Mutating a minibinder against a MobA/MobL domain protein

Our target was a MobA/MobL domain-containing protein from Pseudomonadota, possibly one domain of it: MALDYKPDNSKVGHIDIVHGAILSEHEGQPNNVRGAIDRRLKLGGAAEINTRHALVLPYDAADLLYGVEEIIDDYERRMIKDQRDLLTITGVRFDPSMARHRQFELARRFALQSFAEQRGLATILVQHVPSELGYDHKPHVHLIAFARALQGSNWGAFTEIRNFGSRTLLAGEWAEILSAA

The starting binder was a 68-residue minibinder: GFTEAEARRLFRAVQSLWDAFWDKYGDESDDEEDDEDADEDRQRRDRFMKALERLQNELLNMLLQLEQ

Predicted complex (target, then binder):
Amino acid sequence: MALDYKPDNSKVGHIDIVHGAILSEHEGQPNNVRGAIDRRLKLGGAAEINTRHALVLPYDAADLLYGVEEIIDDYERRMIKDQRDLLTITGVRFDPSMARHRQFELARRFALQSFAEQRGLATILVQHVPSELGYDHKPHVHLIAFARALQGSNWGAFTEIRNFGSRTLLAGEWAEILSAA
Amino acid sequence: GFTEAEARRLFRAVQSLWDAFWDKYGDESDDEEDDEDADEDRQRRDRFMKALERLQNELLNMLLQLEQ
């Protein structure tokens, strides 16, 4: 399975987290918001059984955005022409012995606290089950965040999550979620 | 004021500068960050990156207005 983004695999202590930006182009191939999200969701529908997903919104987000299709359509309509930074993707990995519903709940808390409340970012969570193809047998959850902060129904600024060092910030925040569990 | 084409060119230029800075300093979380001289360099680089982010967001706002 070919990646559609360049993961930041730089060492960040002992925290098992991967983070990167999904851009409008990767290695000469065009990319788009719906395609990147569908590639993760369709792995659950076509290639894997029992995949779980959810949309996590900032609390003040407008109800008209409460749906995966609805938020994708709205974001795509309101992007600037040639917007390069489309989404970010963060992968958190779990010990296989942890129950899948607990893995998903921890990832949901991470999305709510670090992305929605702290940064105003809407996030689509996608859980991949142990039969996931190829590279890593650890179960994991993807947090696919829209690159621009959402206030009500308005898409605003890019956030610091695109800066170098954002993986370090997110790793620390994820560690806090795990320690409080 | 800027035309749409000029604003977009500046927006892309800031992206390129950000990428170049990232390529040079993106691994700064490594082992030598406790050095006092390294702390000063890190603070200057952090301030610079925050300025680039602010500039890119100003250009984003400009493009949102011009694209209407």
């Amino acid at each position: 399975m070919a990646l559609d983004y360049k993961p930041d695999n730089s060492k960040v202590g002992h925290i098992d987290i991967v983070h990167g930006a999904i851009l409008s182009e990767h290695e000469g191939q065009p990319n788009n918001v719906r395609g990147a999200i569908d590639r993760r969701l369709k792995l659950g529908g076509a290639a894997e059984i029992n995949t779980r997903h959810a949309l996590v919104l900032p609390y003040d987000a407008a109800d008209l955005l409460y749906g995966v299709e609805e938020i994708i359509d709205d974001y795509e309509r309101r992007m600037i022409k040639d917007q390069r930074d489309l989404l970010t993707i963060t992968g958190v990995r779990f010990d296989p012995s942890m129950a899948r519903h607990r893995q998903f709940e921890l990832a949901r808390r991470f999305a709510l606290q670090s992305f929605a409340e702290q940064r105003g970012l809407a996030t689509i969570l996608v859980q991949h089950v142990p039969s996931e193809l190829g590279y890593d047998h650890k179960p994991h959850v993807h947090l696919i965040a829209f690159a621009r902060a959402l206030q009500g129904s308005n898409w605003g600024a890019f956030t610091e999550i695109r800066n170098f060092g954002s993986r370090t910030l997110l790793a620390g925040e994820w560690a806090e979620i795990l320690s409080a569990a | 004021g800027f035309t749409e084409a000029e604003a977009r060119r500046l927006f892309r230029a800031v992206q390129s500068l950000w990428d170049a800075f990232w390529d040079k300093y993106g691994d700064e979380s490594d082992d030598e960050e406790d050095d006092e001289d390294a702390d000063e360099d890190r603070q200057r680089r952090d301030r610079f990156m925050k300025a680039l982010e602010r500039l890119q967001n100003e250009l984003l706002n400009m493009l949102l207005q011009l694209e209407q």

The target site took in loops from Lys6 to Lys11 and Ile80 to Asp85, along with Arg148 and a stretch from Trp155 to Phe164. The binder had two helices joined by an acidic loop, and at first it had no reliable docking position. Every structure and binding change here came from a computational model, and none was measured. Each mutant was made from the best design so far, the baseline, and compared with it.

Where glutamine 56 to phenylalanine was made in the binder's second helix, predicted affinity slipped. A polar amide had become an oily ring, but neither design docked convincingly, so no contact could explain the loss.

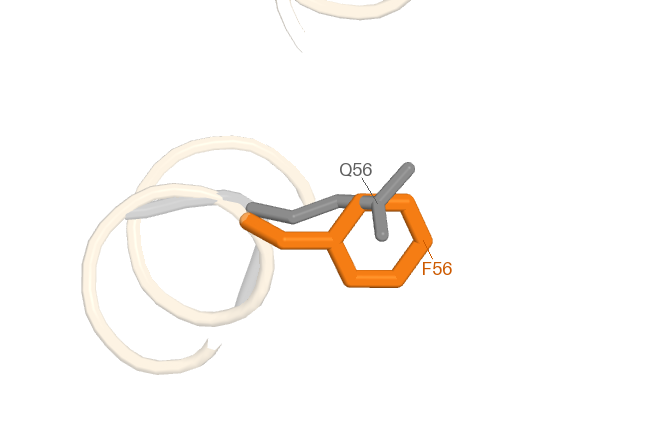
Glutamine 56 to phenylalanine, with the old side chain gray and the new one orange; target residues, blue in these close-ups, are too distant to appear here. Only one of the repeated predictions is pictured each time, with dashes for its possible hydrogen bonds; the text follows the consensus of the predictions, so the two can differ.

With arginine 8 to lysine engineered into the first helix, the target was predicted to find the binder a looser partner. The positive charge remained, and with the docking still uncertain, the cause was unclear.

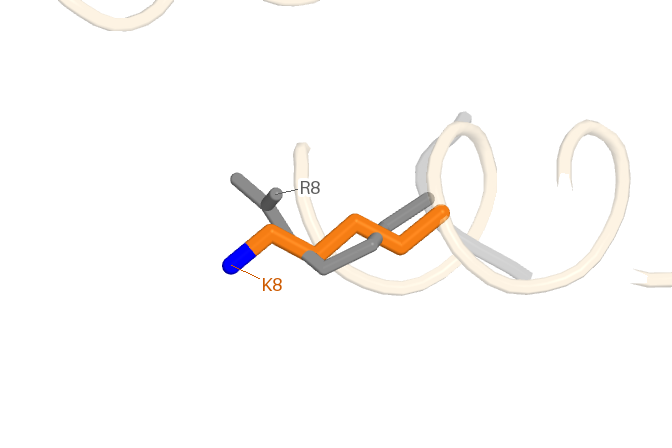
Arginine 8 to lysine, with no target residue near enough to draw.

Introduced into the baseline, glutamine 15 to histidine produced a loss in modelled binding. This small, polar ring on the first helix left the binder without a settled position.

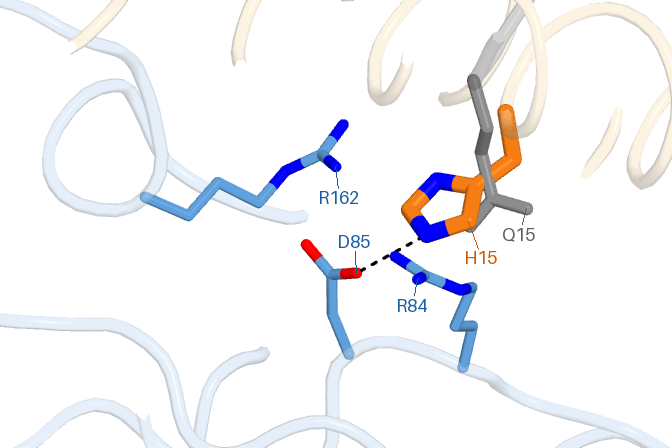
Glutamine 15 to histidine, beside target Arg84, Asp85 and Arg162.

A change was made to the binder's loop: serine 29 to histidine. The computed outcome was essentially no change, and the larger side chain brought no dependable docking.

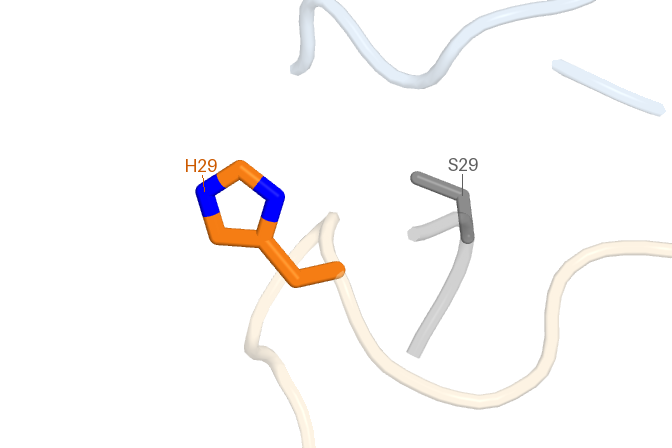
Serine 29 to histidine, with no target residue in drawing range.

After aspartate 27 to glutamate, also in the loop, the predicted interaction was undisturbed. The acid grew by one carbon and the placement stayed unresolved, so the starting sequence remained the baseline.

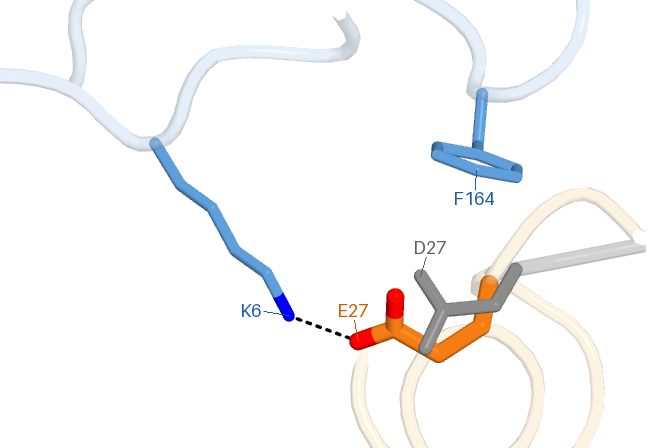
Aspartate 27 to glutamate, shown with target Lys6 and Phe164.

Where glutamine 15 to tyrosine was made, predicted affinity climbed steeply. The binder now had a well-defined pose. Tyr15 lay against the target's Arg84 and Asp85, hydrogen bonding to the backbone of Arg84 and to Asp85. Tyrosine offers a broad ring with a hydroxyl at its tip, and that combination of surface and reach probably supplied an anchor that neither glutamine nor histidine could. This mutant became the baseline.

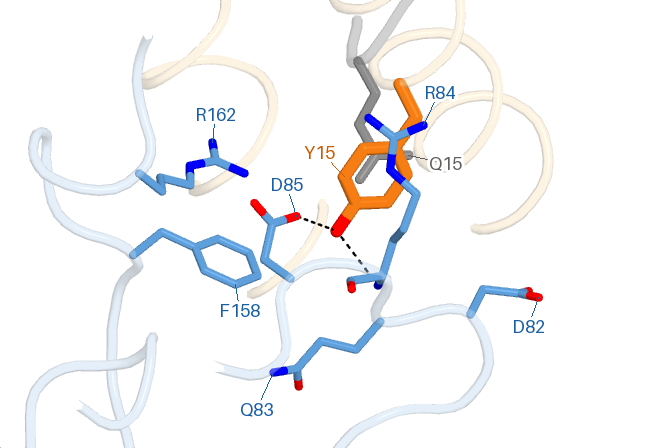
Glutamine 15 to tyrosine, with target Asp82 through Asp85, Phe158 and Arg162.

With glutamate 67 to tyrosine engineered near the end of the second helix, the target was expected to find the binder a far looser partner. Glu67 had rested against the target's Ile80, and the mutant no longer docked reliably. A ring might seem a natural neighbour for isoleucine, but perhaps it was too bulky here, or the lost charge mattered.

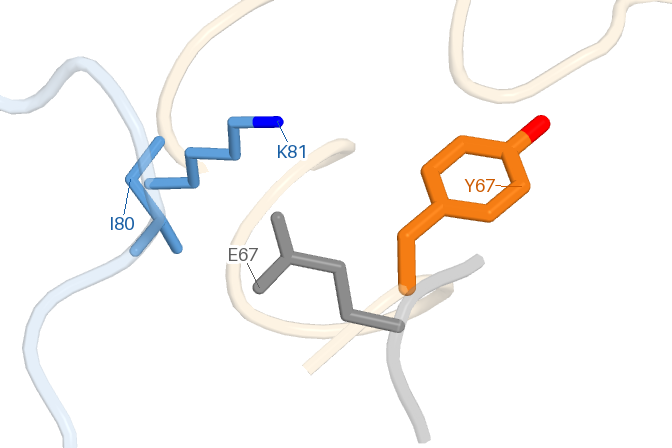
Glutamate 67 to tyrosine, near target Ile80 and Lys81.

Introduced into the baseline's first helix, aspartate 19 to arginine produced a large loss in computed binding. Asp19 had formed a salt bridge with the target's Arg84, and without it the pose became uncertain. Reversing the charge likely turned attraction into repulsion, at the very residue that Tyr15 leaned on.

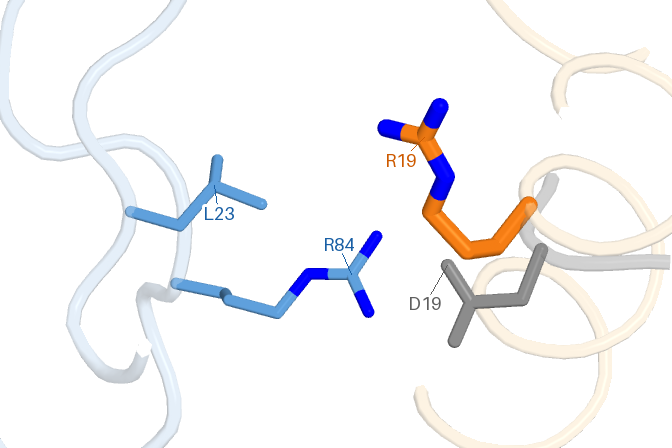
Aspartate 19 to arginine, with target Leu23 and Arg84.

A change was made to the second helix: methionine 49 to asparagine. Predicted binding stayed about level. Met49 had touched the target's Asn163, and Asn49 kept that contact while adding a hydrogen bond to the backbone of Phe164. Elsewhere, binder Arg8 lost its hydrogen bond to the backbone of target Lys81, and binder Trp22 left target Lys6. Gains and losses may have cancelled, and methionine stayed.

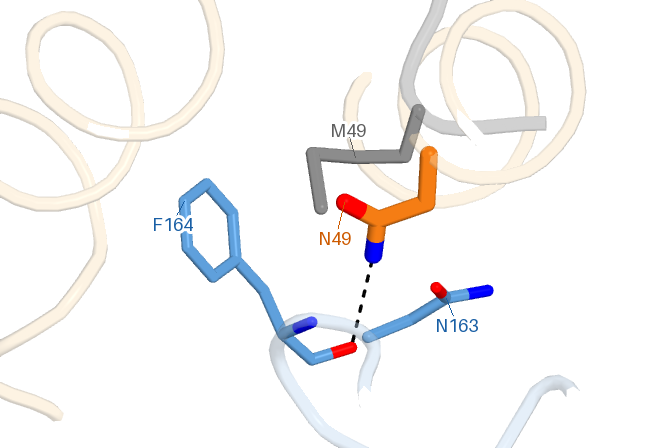
Methionine 49 to asparagine, beside target Asn163 and Phe164.

Due to glutamate 53 to leucine, one turn along that helix, the modelled interaction was greatly reinforced. Glu53 had hydrogen bonded to the target's Asn163, but it had also pressed against Glu160, placing negative charges together. Leu53 gave up the hydrogen bond and nestled among the target's Phe158, Thr159, Glu160 and Arg162. Relief of repulsion and broader nonpolar packing probably both helped, since even charged residues have carbon stems that a leucine can cover. The baseline now carried Tyr15 and Leu53.

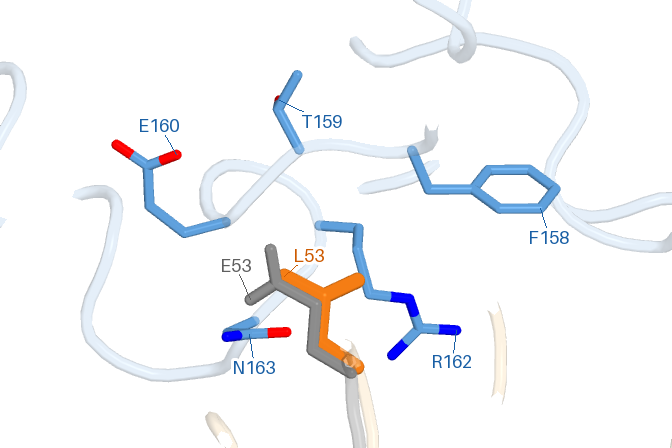
Glutamate 53 to leucine, among target Phe158, Thr159, Glu160, Arg162 and Asn163.

Where methionine 49 to asparagine was made on this new baseline, predicted affinity was preserved. Here Met49 had packed against both Asn163 and Phe164 of the target, and asparagine traded the Phe164 packing for a hydrogen bond to its backbone. The binder's Tyr25 and Arg45 settled onto Phe164, while its Phe11 lost touch with target Gln83. The position seemed to accept either chemistry, and methionine was again retained.

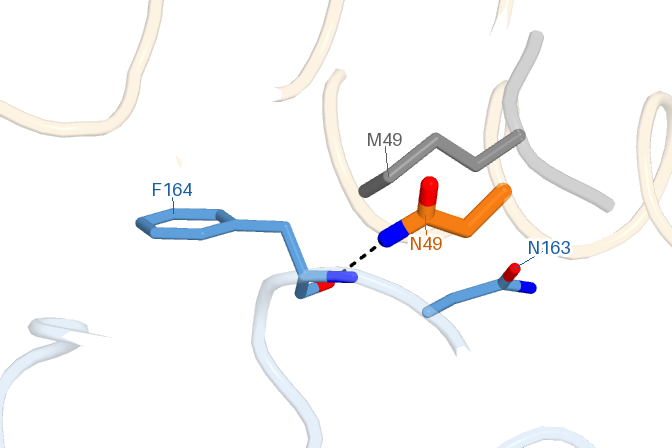
Methionine 49 to asparagine in the Leu53 background, with target Asn163 and Phe164.

With glutamine 56 to phenylalanine engineered into the docked baseline, the target was predicted to find it a much looser partner. Gln56 had hydrogen bonded to the target's Asp85 while lying against Phe158. The ring kept Phe158 and reached Arg162, but could offer Asp85 no hydrogen bond. Binder Phe11 also came away from target Gln83 and Phe158, and Arg8 lost its backbone bond to Lys81. New contacts from binder Trp22 to Pro7 and Tyr25 to Phe164 did not compensate. The spot appeared to need a slimmer, polar side chain, which fitted the earlier result as well.

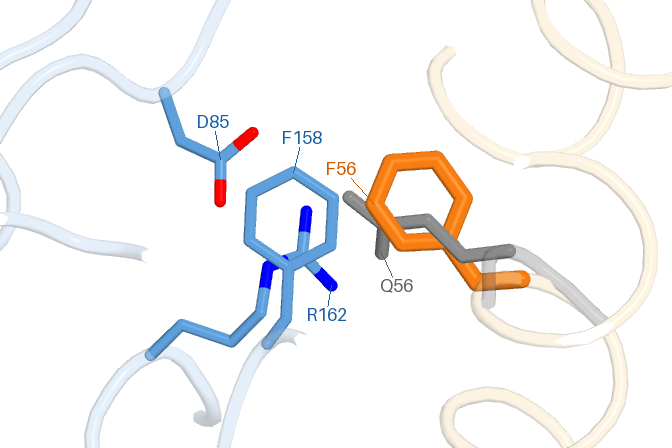
Glutamine 56 to phenylalanine, with target Asp85, Phe158 and Arg162.

Introduced into the baseline's first helix, tyrosine 25 to methionine produced a loss in predicted binding. Tyr25 had only grazed the target's Phe164, whereas Met25 made proper contact. However, the binder's Arg8, Phe11 and Trp22 lost their respective contacts with target Lys81, Gln83 and Lys6. A local gain may have unsettled the rest of the helix, although each of those contacts had also vanished in a position 49 mutant without evident cost.

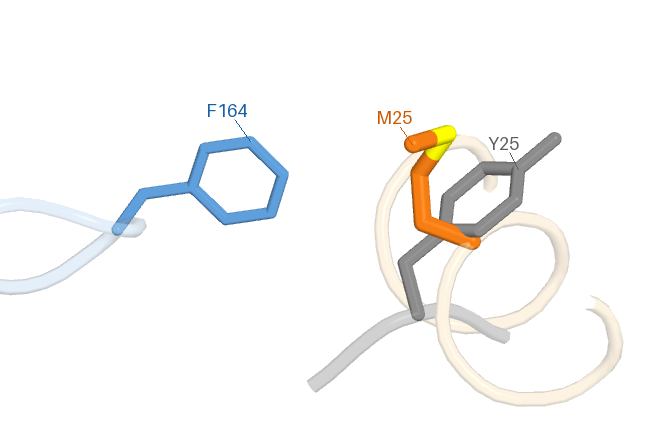
Tyrosine 25 to methionine, next to target Phe164.

A change was made to the second helix: arginine 42 to lysine. The computed outcome was no appreciable change. Neither side chain engaged the target consistently, so exchanging one positive residue for another presumably mattered little. Arginine stayed.

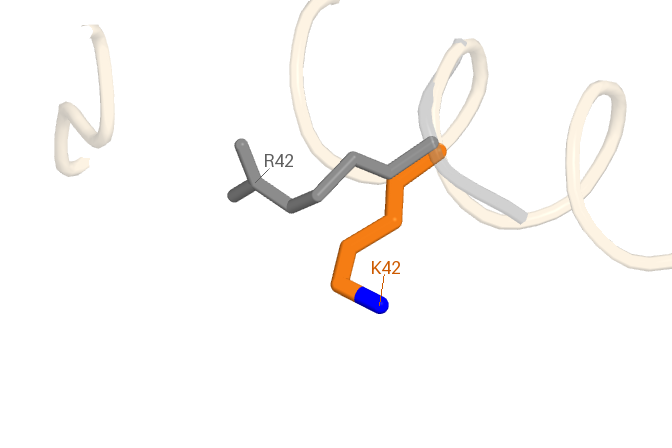
Arginine 42 to lysine, with no target residue close enough to show.

Due to leucine 60 to lysine, the predicted interaction was severely undermined. From the second helix, Leu60 had packed against the target's Ile80, Arg148 and Phe158, and the lysine mutant had no trustworthy pose. A positive charge was probably unwelcome in a largely oily patch bordered by an arginine.

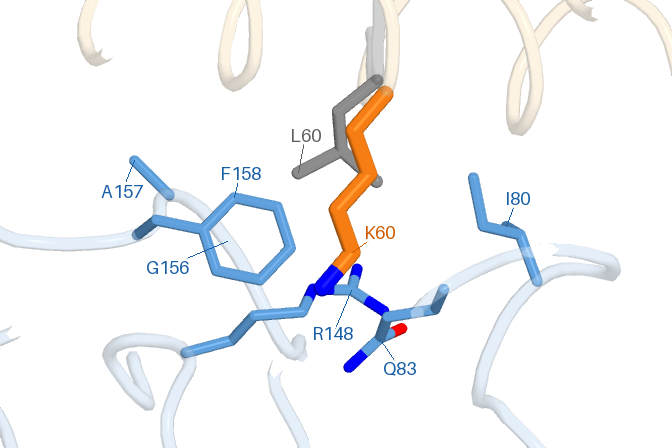
Leucine 60 to lysine, facing target Ile80, Arg148 and Phe158, with Gln83, Gly156 and Ala157 nearby.

Where leucine 60 to phenylalanine was made, predicted affinity fell, though less than with lysine. Phe60 still met the target's Ile80, Arg148 and Phe158. Binder Trp22 picked up target Pro7, but binder Phe11 lost its contact with Phe158, perhaps crowded out by the larger ring. Together, the position 60 mutants suggested that both nonpolar character and size mattered.

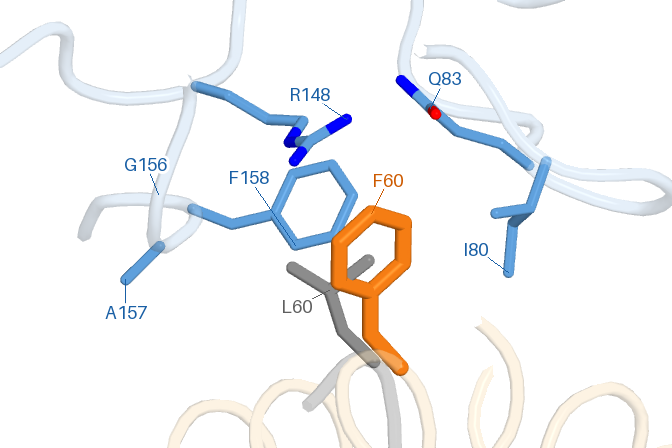
Leucine 60 to phenylalanine, with target Ile80, Gln83, Arg148 and Gly156 through Phe158.

The best design overall carried glutamine 15 to tyrosine and glutamate 53 to leucine. It had a confidently modelled interface and was predicted to bind far better than the start. Its sequence was: GFTEAEARRLFRAVYSLWDAFWDKYGDESDDEEDDEDADEDRQRRDRFMKALLRLQNELLNMLLQLEQ

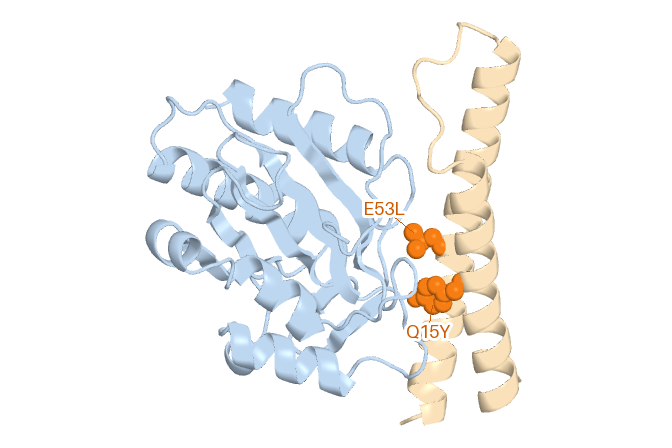
The final complex, with the target pale blue, the binder pale orange and the mutated side chains as orange spheres.

So what did this target want? Along the binder's first helix, the predictions favored a ring with a hydrogen-bonding tip, Tyr15, against target Arg84 and Asp85, with an acid, Asp19, paired to Arg84. Binder Arg8 and Arg12 formed salt bridges with target Asp82, and Phe11 lay against Ile80 and Phe158. Binder Trp18 and Trp22 covered the target's Arg162 to Phe164 stretch, and Asp27 paired with Lys6. Of these supporting residues, only Arg8 and Asp27 were mutated, both before the binder had a defined pose.

Along the second helix, the predictions favored uncharged, nonpolar Leu53 beside target Glu160, polar Gln56 for Asp85, and a leucine-sized side chain at 60 against Ile80, Arg148 and Phe158. Binder Asn57 bonded to the Phe158 backbone, while Leu63, Leu64 and Glu67 gathered around Ile80. Positions 42 and 49 tolerated the swaps tried. The predictions argued against placing like charges beside target Arg84 or Glu160, putting lysine at 60, replacing Tyr25 with methionine, or introducing bulky rings at 56, 60 or 67.